# Nanobody replacements against a Solitalea koreensis crystallin-domain protein

A loop phenylalanine, flanked by an aspartate and an asparagine, marked the modelled binding site on the beta/gamma crystallin 'Greek key' domain-containing protein of Solitalea koreensis. All structures and binding outcomes described here were computed, not measured.

Target sequence: MIDNHLPGKYITVYDKCNYSGKQFNLKPGVYGQSQFNSTMYKKVSSIKIPPGFIVKVFTGDDFNGTTAIYTKSVACLDSVFNNNIGSVIIEQVGSRPVGSH

Starting nanobody (VHH): QVQLQESGGGLVQPGGSLRLSCTASESIESLYYIGWYRQISGKERELVARINIGDGRIDYSDSVKGRFTITRDNTKNTVYLQMNSLKRGDTAVYYCNAMRILRIDTYNIWGQGTQVTVSS

The two are predicted to dock like this:
């Protein structure tokens, strides 16, 4: 059963390639080590990314180390990031108020 | 660019106390985190204490828990590190560090460092 979520409200991270294994939904936001789900910290192997999302991943805790940006789903992370993502920033286009008056 | 200015380092005997200050050039409420790292000679920089600005959570390294306290004064854009029960092993250069995040861009900001020496 698909729940009531509107399409495009979150990305999904998986602990195995090809969008399998344990999964966790992440809304747009900034996820350092303490904000990252403990079961997914350095366990992510695939990422389902709906249109309109930008996902920046880091190998280090708290936005350090090697980084990559994904705008499309990743069926299997390469050897640099597979089981090695320590922090994440998630942006959705148009999700923040424009600084207008 | 956010700038960080440290003060309060110096020479102290084992068991003594020091208070470090770090003043940011803009409101610390705009930062993702702000805190302190240290570099013991011959080692990599390590976290000492950090305030996560959004939720107020404070992280301490295990080596300083119970002895060091980080606090902030938002009206002065300043964070403090109160260091009590200092040990010779606390001798290091202490750096103020902050993270600013704008959309997906990250800005890791460092002060110049202040020397703390614990010696008899």
């Amino acid at each position: 059963m698909i729940d009531n979520h509107l399409p495009g409200k979150y990305i999904t991270v998986y602990d195995k390639c090809n969008y399998s294994g344990k999964q966790f939904n992440l809304k747009p936001g900034v996820y350092g080590q303490s904000q990252f789900n403990s079961t997914m910290y350095k366990k992510v192997s695939s990422i389902k990314i709906p249109p309109g999302f930008i996902v920046k991943v880091f190998t280090g805790d708290d936005f350090n180390g090697t980084t990559a940006i994904y705008t499309k789903s990743v069926a299997c992370l390469d050897s640099v990031f597979n089981n090695n993502i320590g922090s994440v920033i998630i942006e959705q286009v148009g999700s923040r108020p424009v600084g207008s008056h | 660019q956010v700038q960080l200015q440290e003060s309060g380092g110096g020479l102290v005997q084992p068991g003594g106390s020091l208070r470090l200050s770090c003043t940011a050039s803009e409101s610390i409420e705009s930062l993702y985190y702000i805190g302190w790292y240290r570099q013991i000679s011959g080692k990599e920089r390590e976290l000492v204490a950090r305030i996560n600005i959004g939720d107020g959570r404070i992280d301490y390294s295990d080596s300083v828990k119970g002895r060091f306290t980080i606090t902030r004064d938002n009206t002065k854009n300043t964070v403090y590190l109160q260091m009590n029960s200092l040990k010779r092993g606390d001798t290091a250069v202490y750096y103020c560090n902050a993270m600013r995040i704008l959309r997906i861009d990250t800005y890791n900001i460092w002060g110049q460092g202040t020397q703390v020496t614990v010696s008899s």

Numbering ran sequentially along each chain, without an antibody scheme. Each variant was built on and compared with the working design, the best so far, which was initially the starting nanobody.

## Y32K and Y33H

In the binder's CDR1, Y32 rested against target V30 and F63 and hydrogen-bonded to target Q35, while Y33 grazed target D62. Replacing them with lysine and histidine was predicted to be very harmful. No reliable binding pose emerged, perhaps because lysine covered the nonpolar patch poorly.

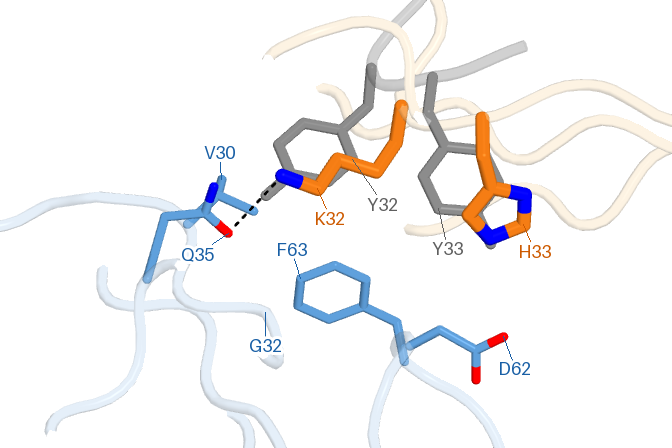
Y32K and Y33H near target V30, Q35, D62 and F63, with old side chains gray, new ones orange and target residues blue. The close-ups each come from a single predicted structure, whose polar contacts are dashed; the text follows the consensus of the predictions, so the two can differ.

## T106R and N108L

In CDR3, binder T106 lay against target F58 and F63, and binder N108 hydrogen-bonded to target N64. With arginine and leucine in their places, predicted binding was greatly reduced. The nanobody could not be placed confidently; a long, charged side chain may have fitted badly beside the two rings.

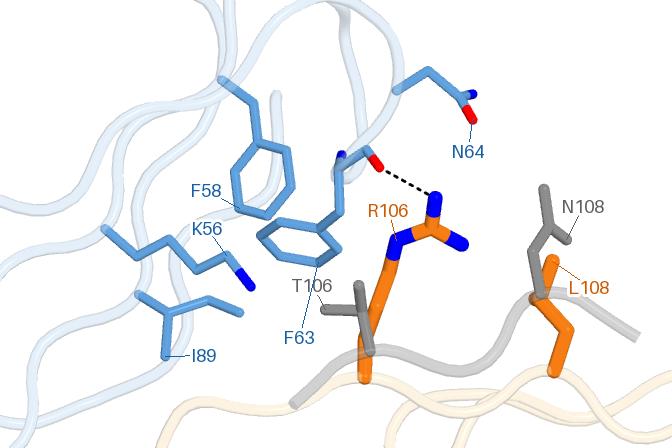
T106R and N108L beside target F58, F63 and N64.

## R50G and R103K

Two binder arginines formed salt bridges, R50 in CDR2 with target D62 and R103 in CDR3 with target E91. Changing them to glycine and lysine sharply reduced predicted binding and left the pose uncertain. Lysine kept its site positive whereas glycine removed a charge, but their effects could not be separated.

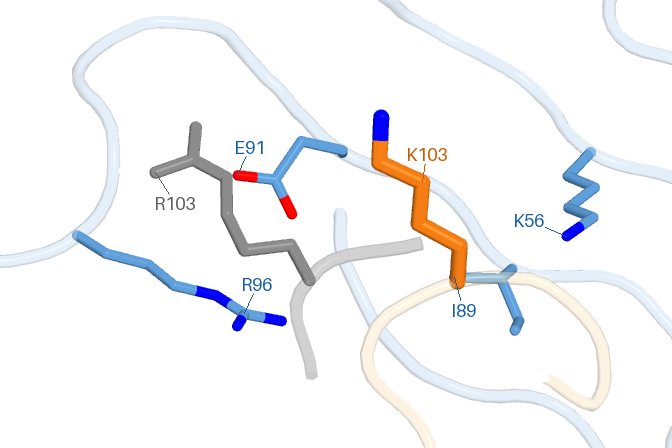
R103K overlaid on the earlier pose, near target K56, I89 and E91.

## Y32F and Y33S

This variant removed the hydroxyl from binder Y32, the partner of target Q35, and shrank binder Y33 beside target D62. The pair was predicted to be harmful. Binder F32 still covered target V30 and F63 without the hydrogen bond, and S33 made no lasting contact. Binder D55 bonded to target Q35 instead, R57 leaned on target S34, and D59 approached target D62. The missing hydroxyl or that meeting of negative charges may have contributed.

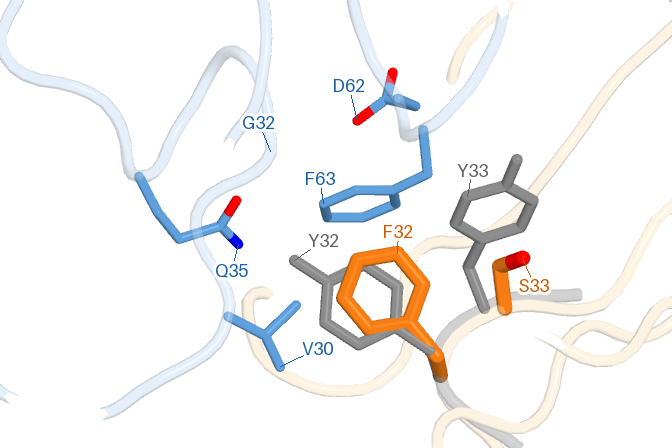
Y32F and Y33S with target V30, Q35, D62 and F63.

## Y32F and I101Y

Binder Y32 and I101 both touched target V30 and F63, with I101 also reaching target I89. Phenylalanine at 32 with tyrosine at 101 was predicted to be severely harmful. No dependable complex was modelled, possibly because another ring crowded the shared patch.

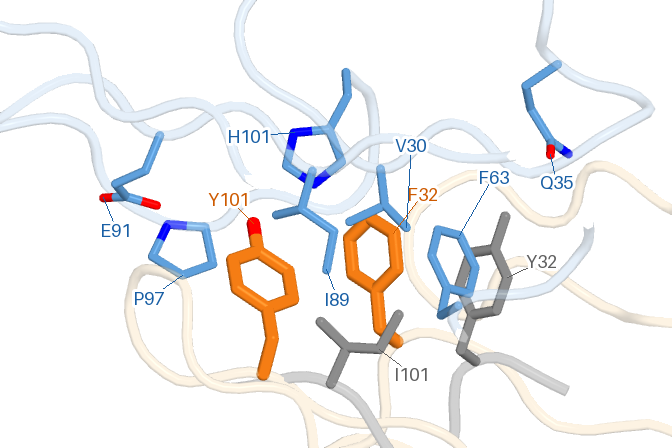
Y32F and I101Y among target V30, Q35, F63 and I89.

## Y32W and I104P

Tryptophan replaced binder Y32 over target V30 and F63. Proline replaced binder I104, which contacted target I54, I89 and E91 and made a backbone hydrogen bond to target K56. Predicted binding was greatly reduced, with no convincing pose. Proline restricts the backbone and lacks an amide hydrogen, so it may have disrupted CDR3, though tryptophan's bulk could also have mattered.

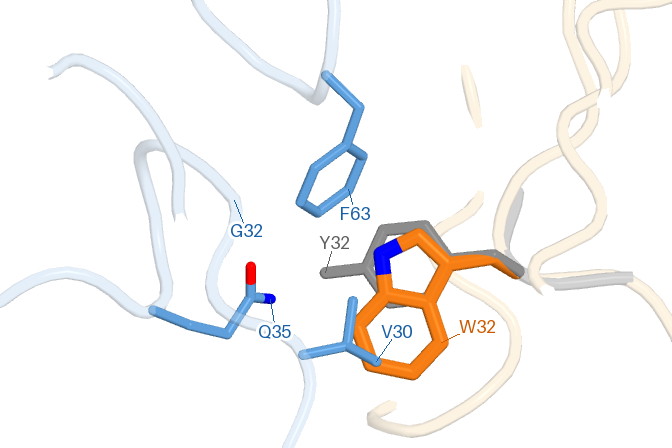
Y32W superimposed on the earlier pose, with target V30, Q35 and F63.

## Y32I and D105E

Binder Y32, on target V30 and F63, became isoleucine, while binder D105, which brushed target K56, became glutamate. Predicted binding was reduced. The pose shifted: I32 retained only target V30, binder T106 lost target F63, and E105 stayed marginal. Binder R103 gained packing with target P97 and a backbone hydrogen bond with target V98, which apparently did not make up for the lost contacts.

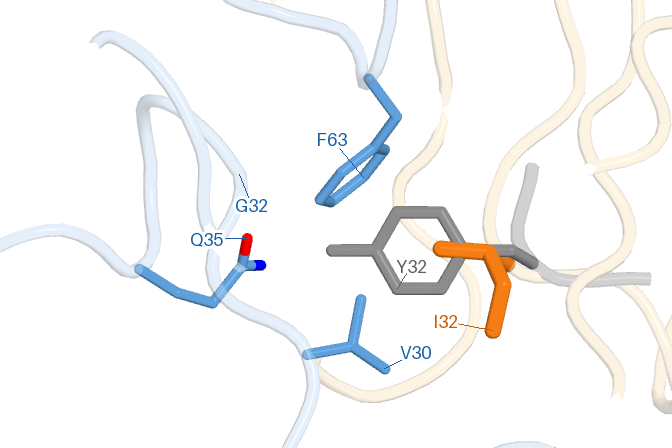
Y32I next to target V30, G32, Q35 and F63.

## R50E and N52Q

These CDR2 replacements reversed the charge of binder R50, paired with target D62, and lengthened binder N52, which had no stable partner. They were predicted to be very harmful. The pose was unresolved, and repulsion between the new glutamate and target D62 was a plausible cause.

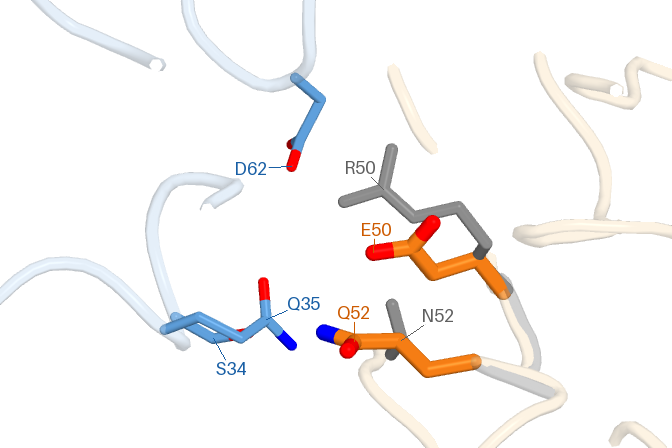
R50E and N52Q laid over the earlier pose, near target S34, Q35 and D62.

## R57Y and T106N

Binder R57 hydrogen-bonded to target S34, and binder T106 met target F58 and F63. Introducing tyrosine and asparagine, respectively, strongly reduced predicted binding. No trustworthy pose remained. Asparagine may have been too polar for the aromatic surface, or the arginine's bond may have been missed.

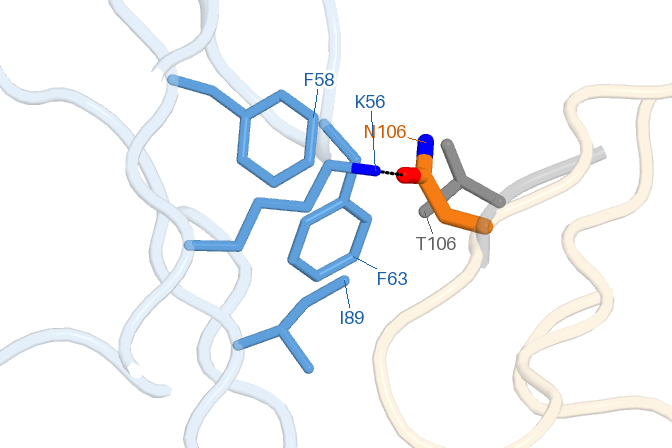
T106N facing target K56, F58, F63 and I89.

## I104D and N108L

Aspartate replaced binder I104 against target I54, I89 and E91, and leucine replaced binder N108, the partner of target N64. The combination was predicted to be highly harmful and gave no settled pose. A carboxylate would probably be unwelcome among two isoleucines and a glutamate.

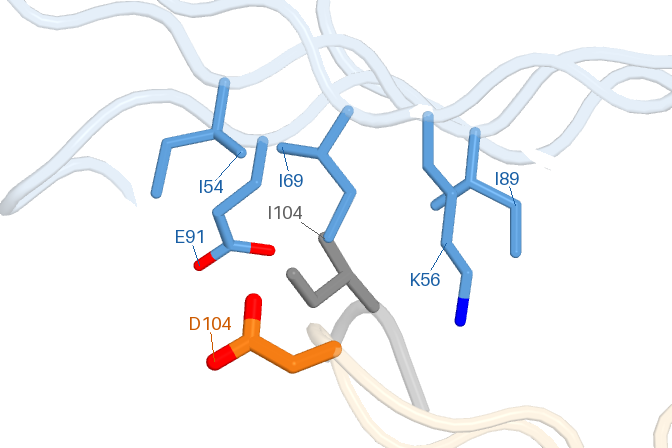
I104D overlaid on the earlier pose, with target I54, K56, I89 and E91.

## Y32I and D55Y

Binder Y32 and D55 both neighbored target Q35, the first through a hydrogen bond and the second only faintly. With isoleucine and tyrosine there, predicted binding was greatly reduced. Unlike the earlier Y32I variant, this one had no reliable pose, suggesting that the accompanying replacement mattered too.

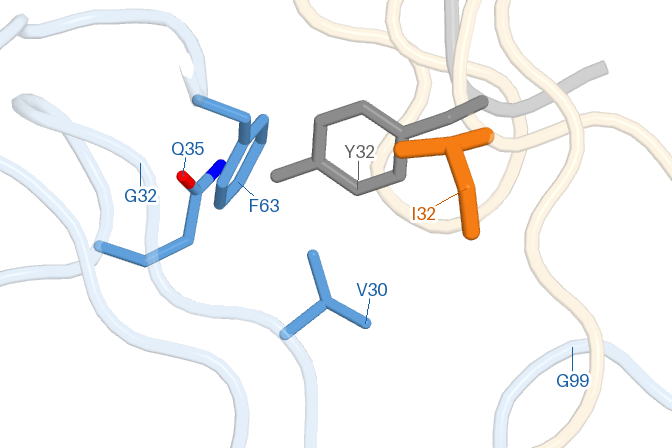
Y32I alongside target V30, Q35, F63 and G99.

## Y33E and M99F

Binder Y33, at the edge of target D62, became glutamate, and binder M99, lying on target F63, became phenylalanine. This was predicted to be very harmful, and the binding geometry became uncertain. Charge repulsion or crowding by the rigid ring could have been responsible.

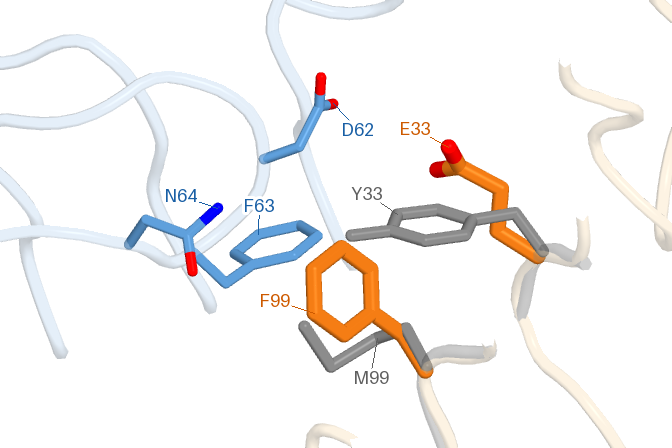
M99F and Y33E placed on the earlier pose, beside target D62, F63 and N64.

## S30T and L102I

Neither binder S30 in CDR1 nor L102 in CDR3 touched the target consistently. Replacing them with threonine and isoleucine was predicted to be helpful, and both entered the working design. T30 just reached target H101 and I102 skimmed target V98, while binder I101 lost its packing with target I89. These contacts did not explain the gain.

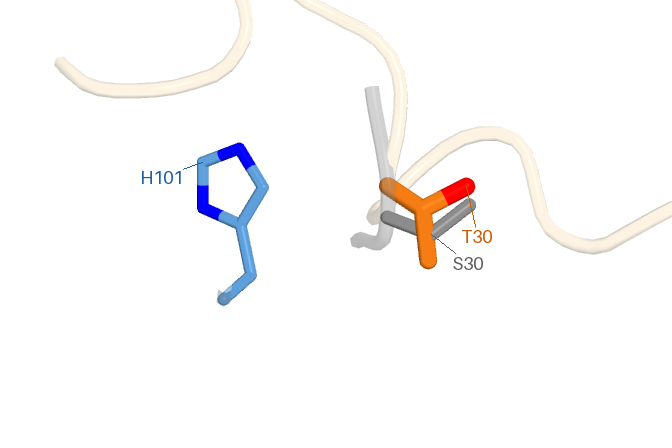
S30T near target H101.

## Y32R and R103V

Binder Y32 now contacted target V30, D62 and F63 and bonded to target Q35. Binder R103 had a salt bridge to target E91 and a backbone hydrogen bond to target V98. Arginine at 32 with valine at 103 greatly reduced predicted binding. No confident placement survived, perhaps because a ring and a charge pair were lost together.

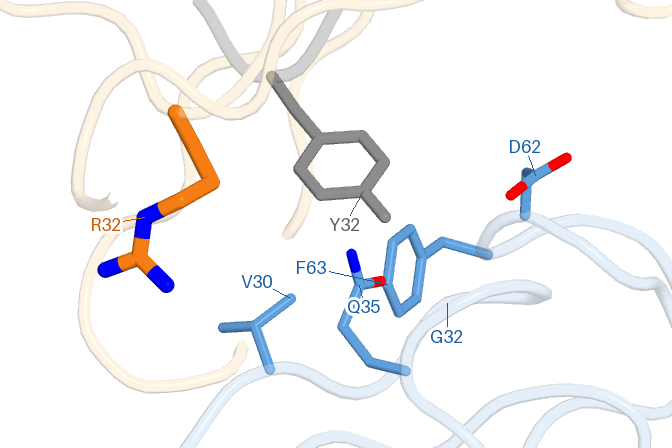
Y32R with target V30, Q35, D62 and F63.

## N52Y and M99K

Tyrosine replaced binder N52, which lacked a steady contact, and lysine replaced binder M99 on target F63. Predicted binding was improved, and both replacements were carried forward. Y52 pressed against target D62 and hydrogen-bonded to it. K99 bonded to target N64 and to the backbone of target D62 and F63. Both probably suited the loop by donating hydrogen bonds to its oxygens, although neither was tested alone.

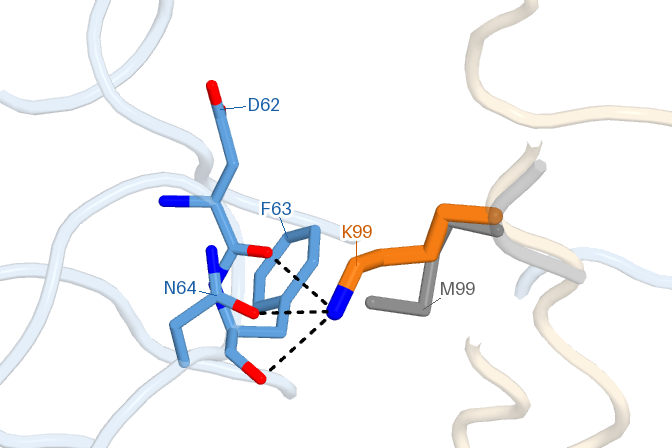
M99K beside target D62, F63 and N64.

## R50N and K99L

Binder R50, by now only grazing target D62, became asparagine, and binder K99, bonded to the target's D62–N64 loop, became leucine. The pair was predicted to be strongly harmful. N50 had no lasting contact, and L99 lay on target F63 without the hydrogen bonds. Binder Y32, Y33 and Y52 all lost packing with target D62, although binder I104 gained target I54. The lysine may have helped hold the loop against those tyrosines, but two positive charges had been removed at once.

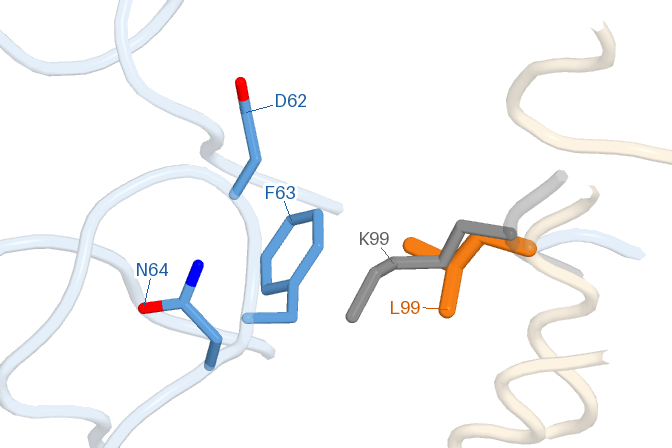
K99L next to target D62, F63 and N64.

## D105E and T106V

Binder D105, lightly touching target K56, became glutamate, and binder T106, against target F58 and F63, became valine. These replacements were predicted to be helpful and joined the working design. E105 remained peripheral, and V106 kept both aromatic contacts. Binder I104 gained packing with target I54, while Y33 lost its packing with target D62 and K99 its bond to the target F63 backbone. Valine has a methyl in place of threonine's hydroxyl, which likely suited the rings, though its effect was not isolated.

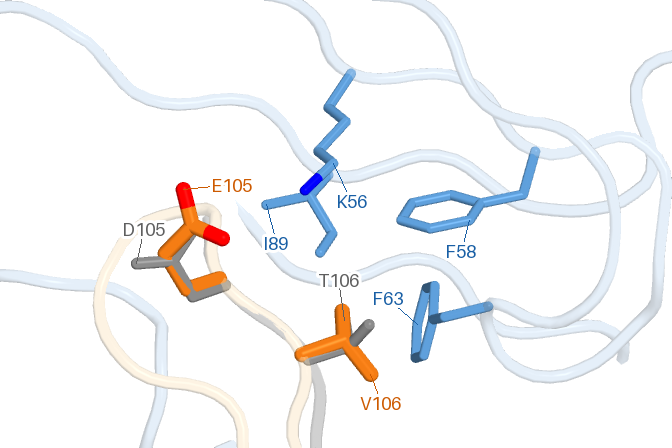
T106V and D105E with target K56, F58, F63 and I89.

## I101V and I104L

Binder I101 contacted target V30, F63 and G99, and binder I104 contacted target I54, I89 and E91. Valine and leucine in their places were predicted to be harmless, leaving binding essentially unchanged, and were not adopted. V101 traded target G99 for I89. L104 kept its contacts and backbone bond and added packing with target K56, while binder Y33 regained target D62. Similar aliphatic side chains seemed to serve about equally well.

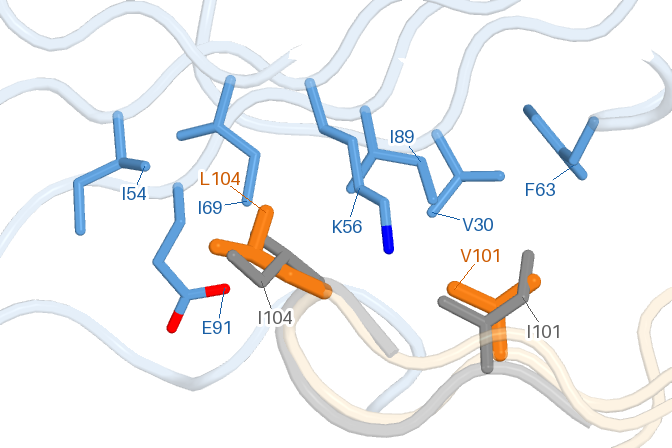
I104L and I101V among target V30, I54, K56, F63 and I89.

## The design carrying S30T, N52Y, M99K, L102I, D105E and T106V

The best design overall combined these six replacements, and its predicted binding was greatly improved over the start, with a confidently modelled interface.

Final sequence: QVQLQESGGGLVQPGGSLRLSCTASESIETLYYIGWYRQISGKERELVARIYIGDGRIDYSDSVKGRFTITRDNTKNTVYLQMNSLKRGDTAVYYCNAKRIIRIEVYNIWGQGTQVTVSS

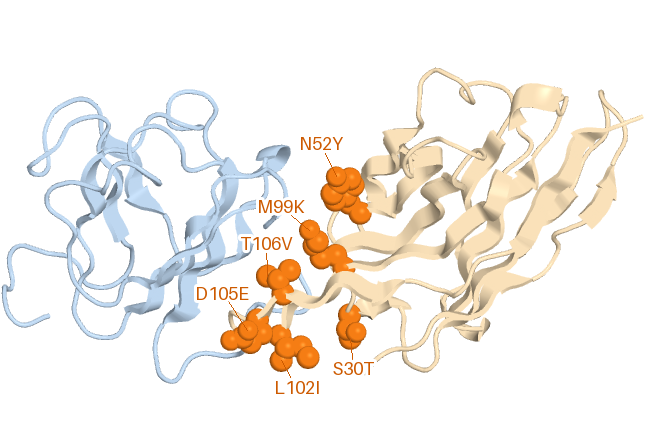
The whole final complex, with the target pale blue, the binder pale orange and side chains that differ from the start as orange spheres.

## What the predictions favored

The predictions favored nonpolar cover for target F63 and the neighboring strands. That meant aliphatic side chains at binder 101 and 104, a backbone hydrogen bond from 104 to target K56, and a compact valine at 106 against target F58 and F63. Tyrosine was preferred at binder 32, where it covered target V30 and F63 and, in the final design, hydrogen-bonded to target D62.

Around this patch, the models favored hydrogen-bond donors and positive charge: binder Y52 for target D62, K99 for the target D62 backbone and N64, and R103 for target E91. Binder R50 was also best retained, although its salt bridge faded.

Because replacements came in pairs, individual preferences remained inferences. The predictions argued against replacing binder Y32, placing acids near target D62 or E91, and using a ring at binder 101, proline at 104, leucine or phenylalanine at 99, or larger polar side chains at 106.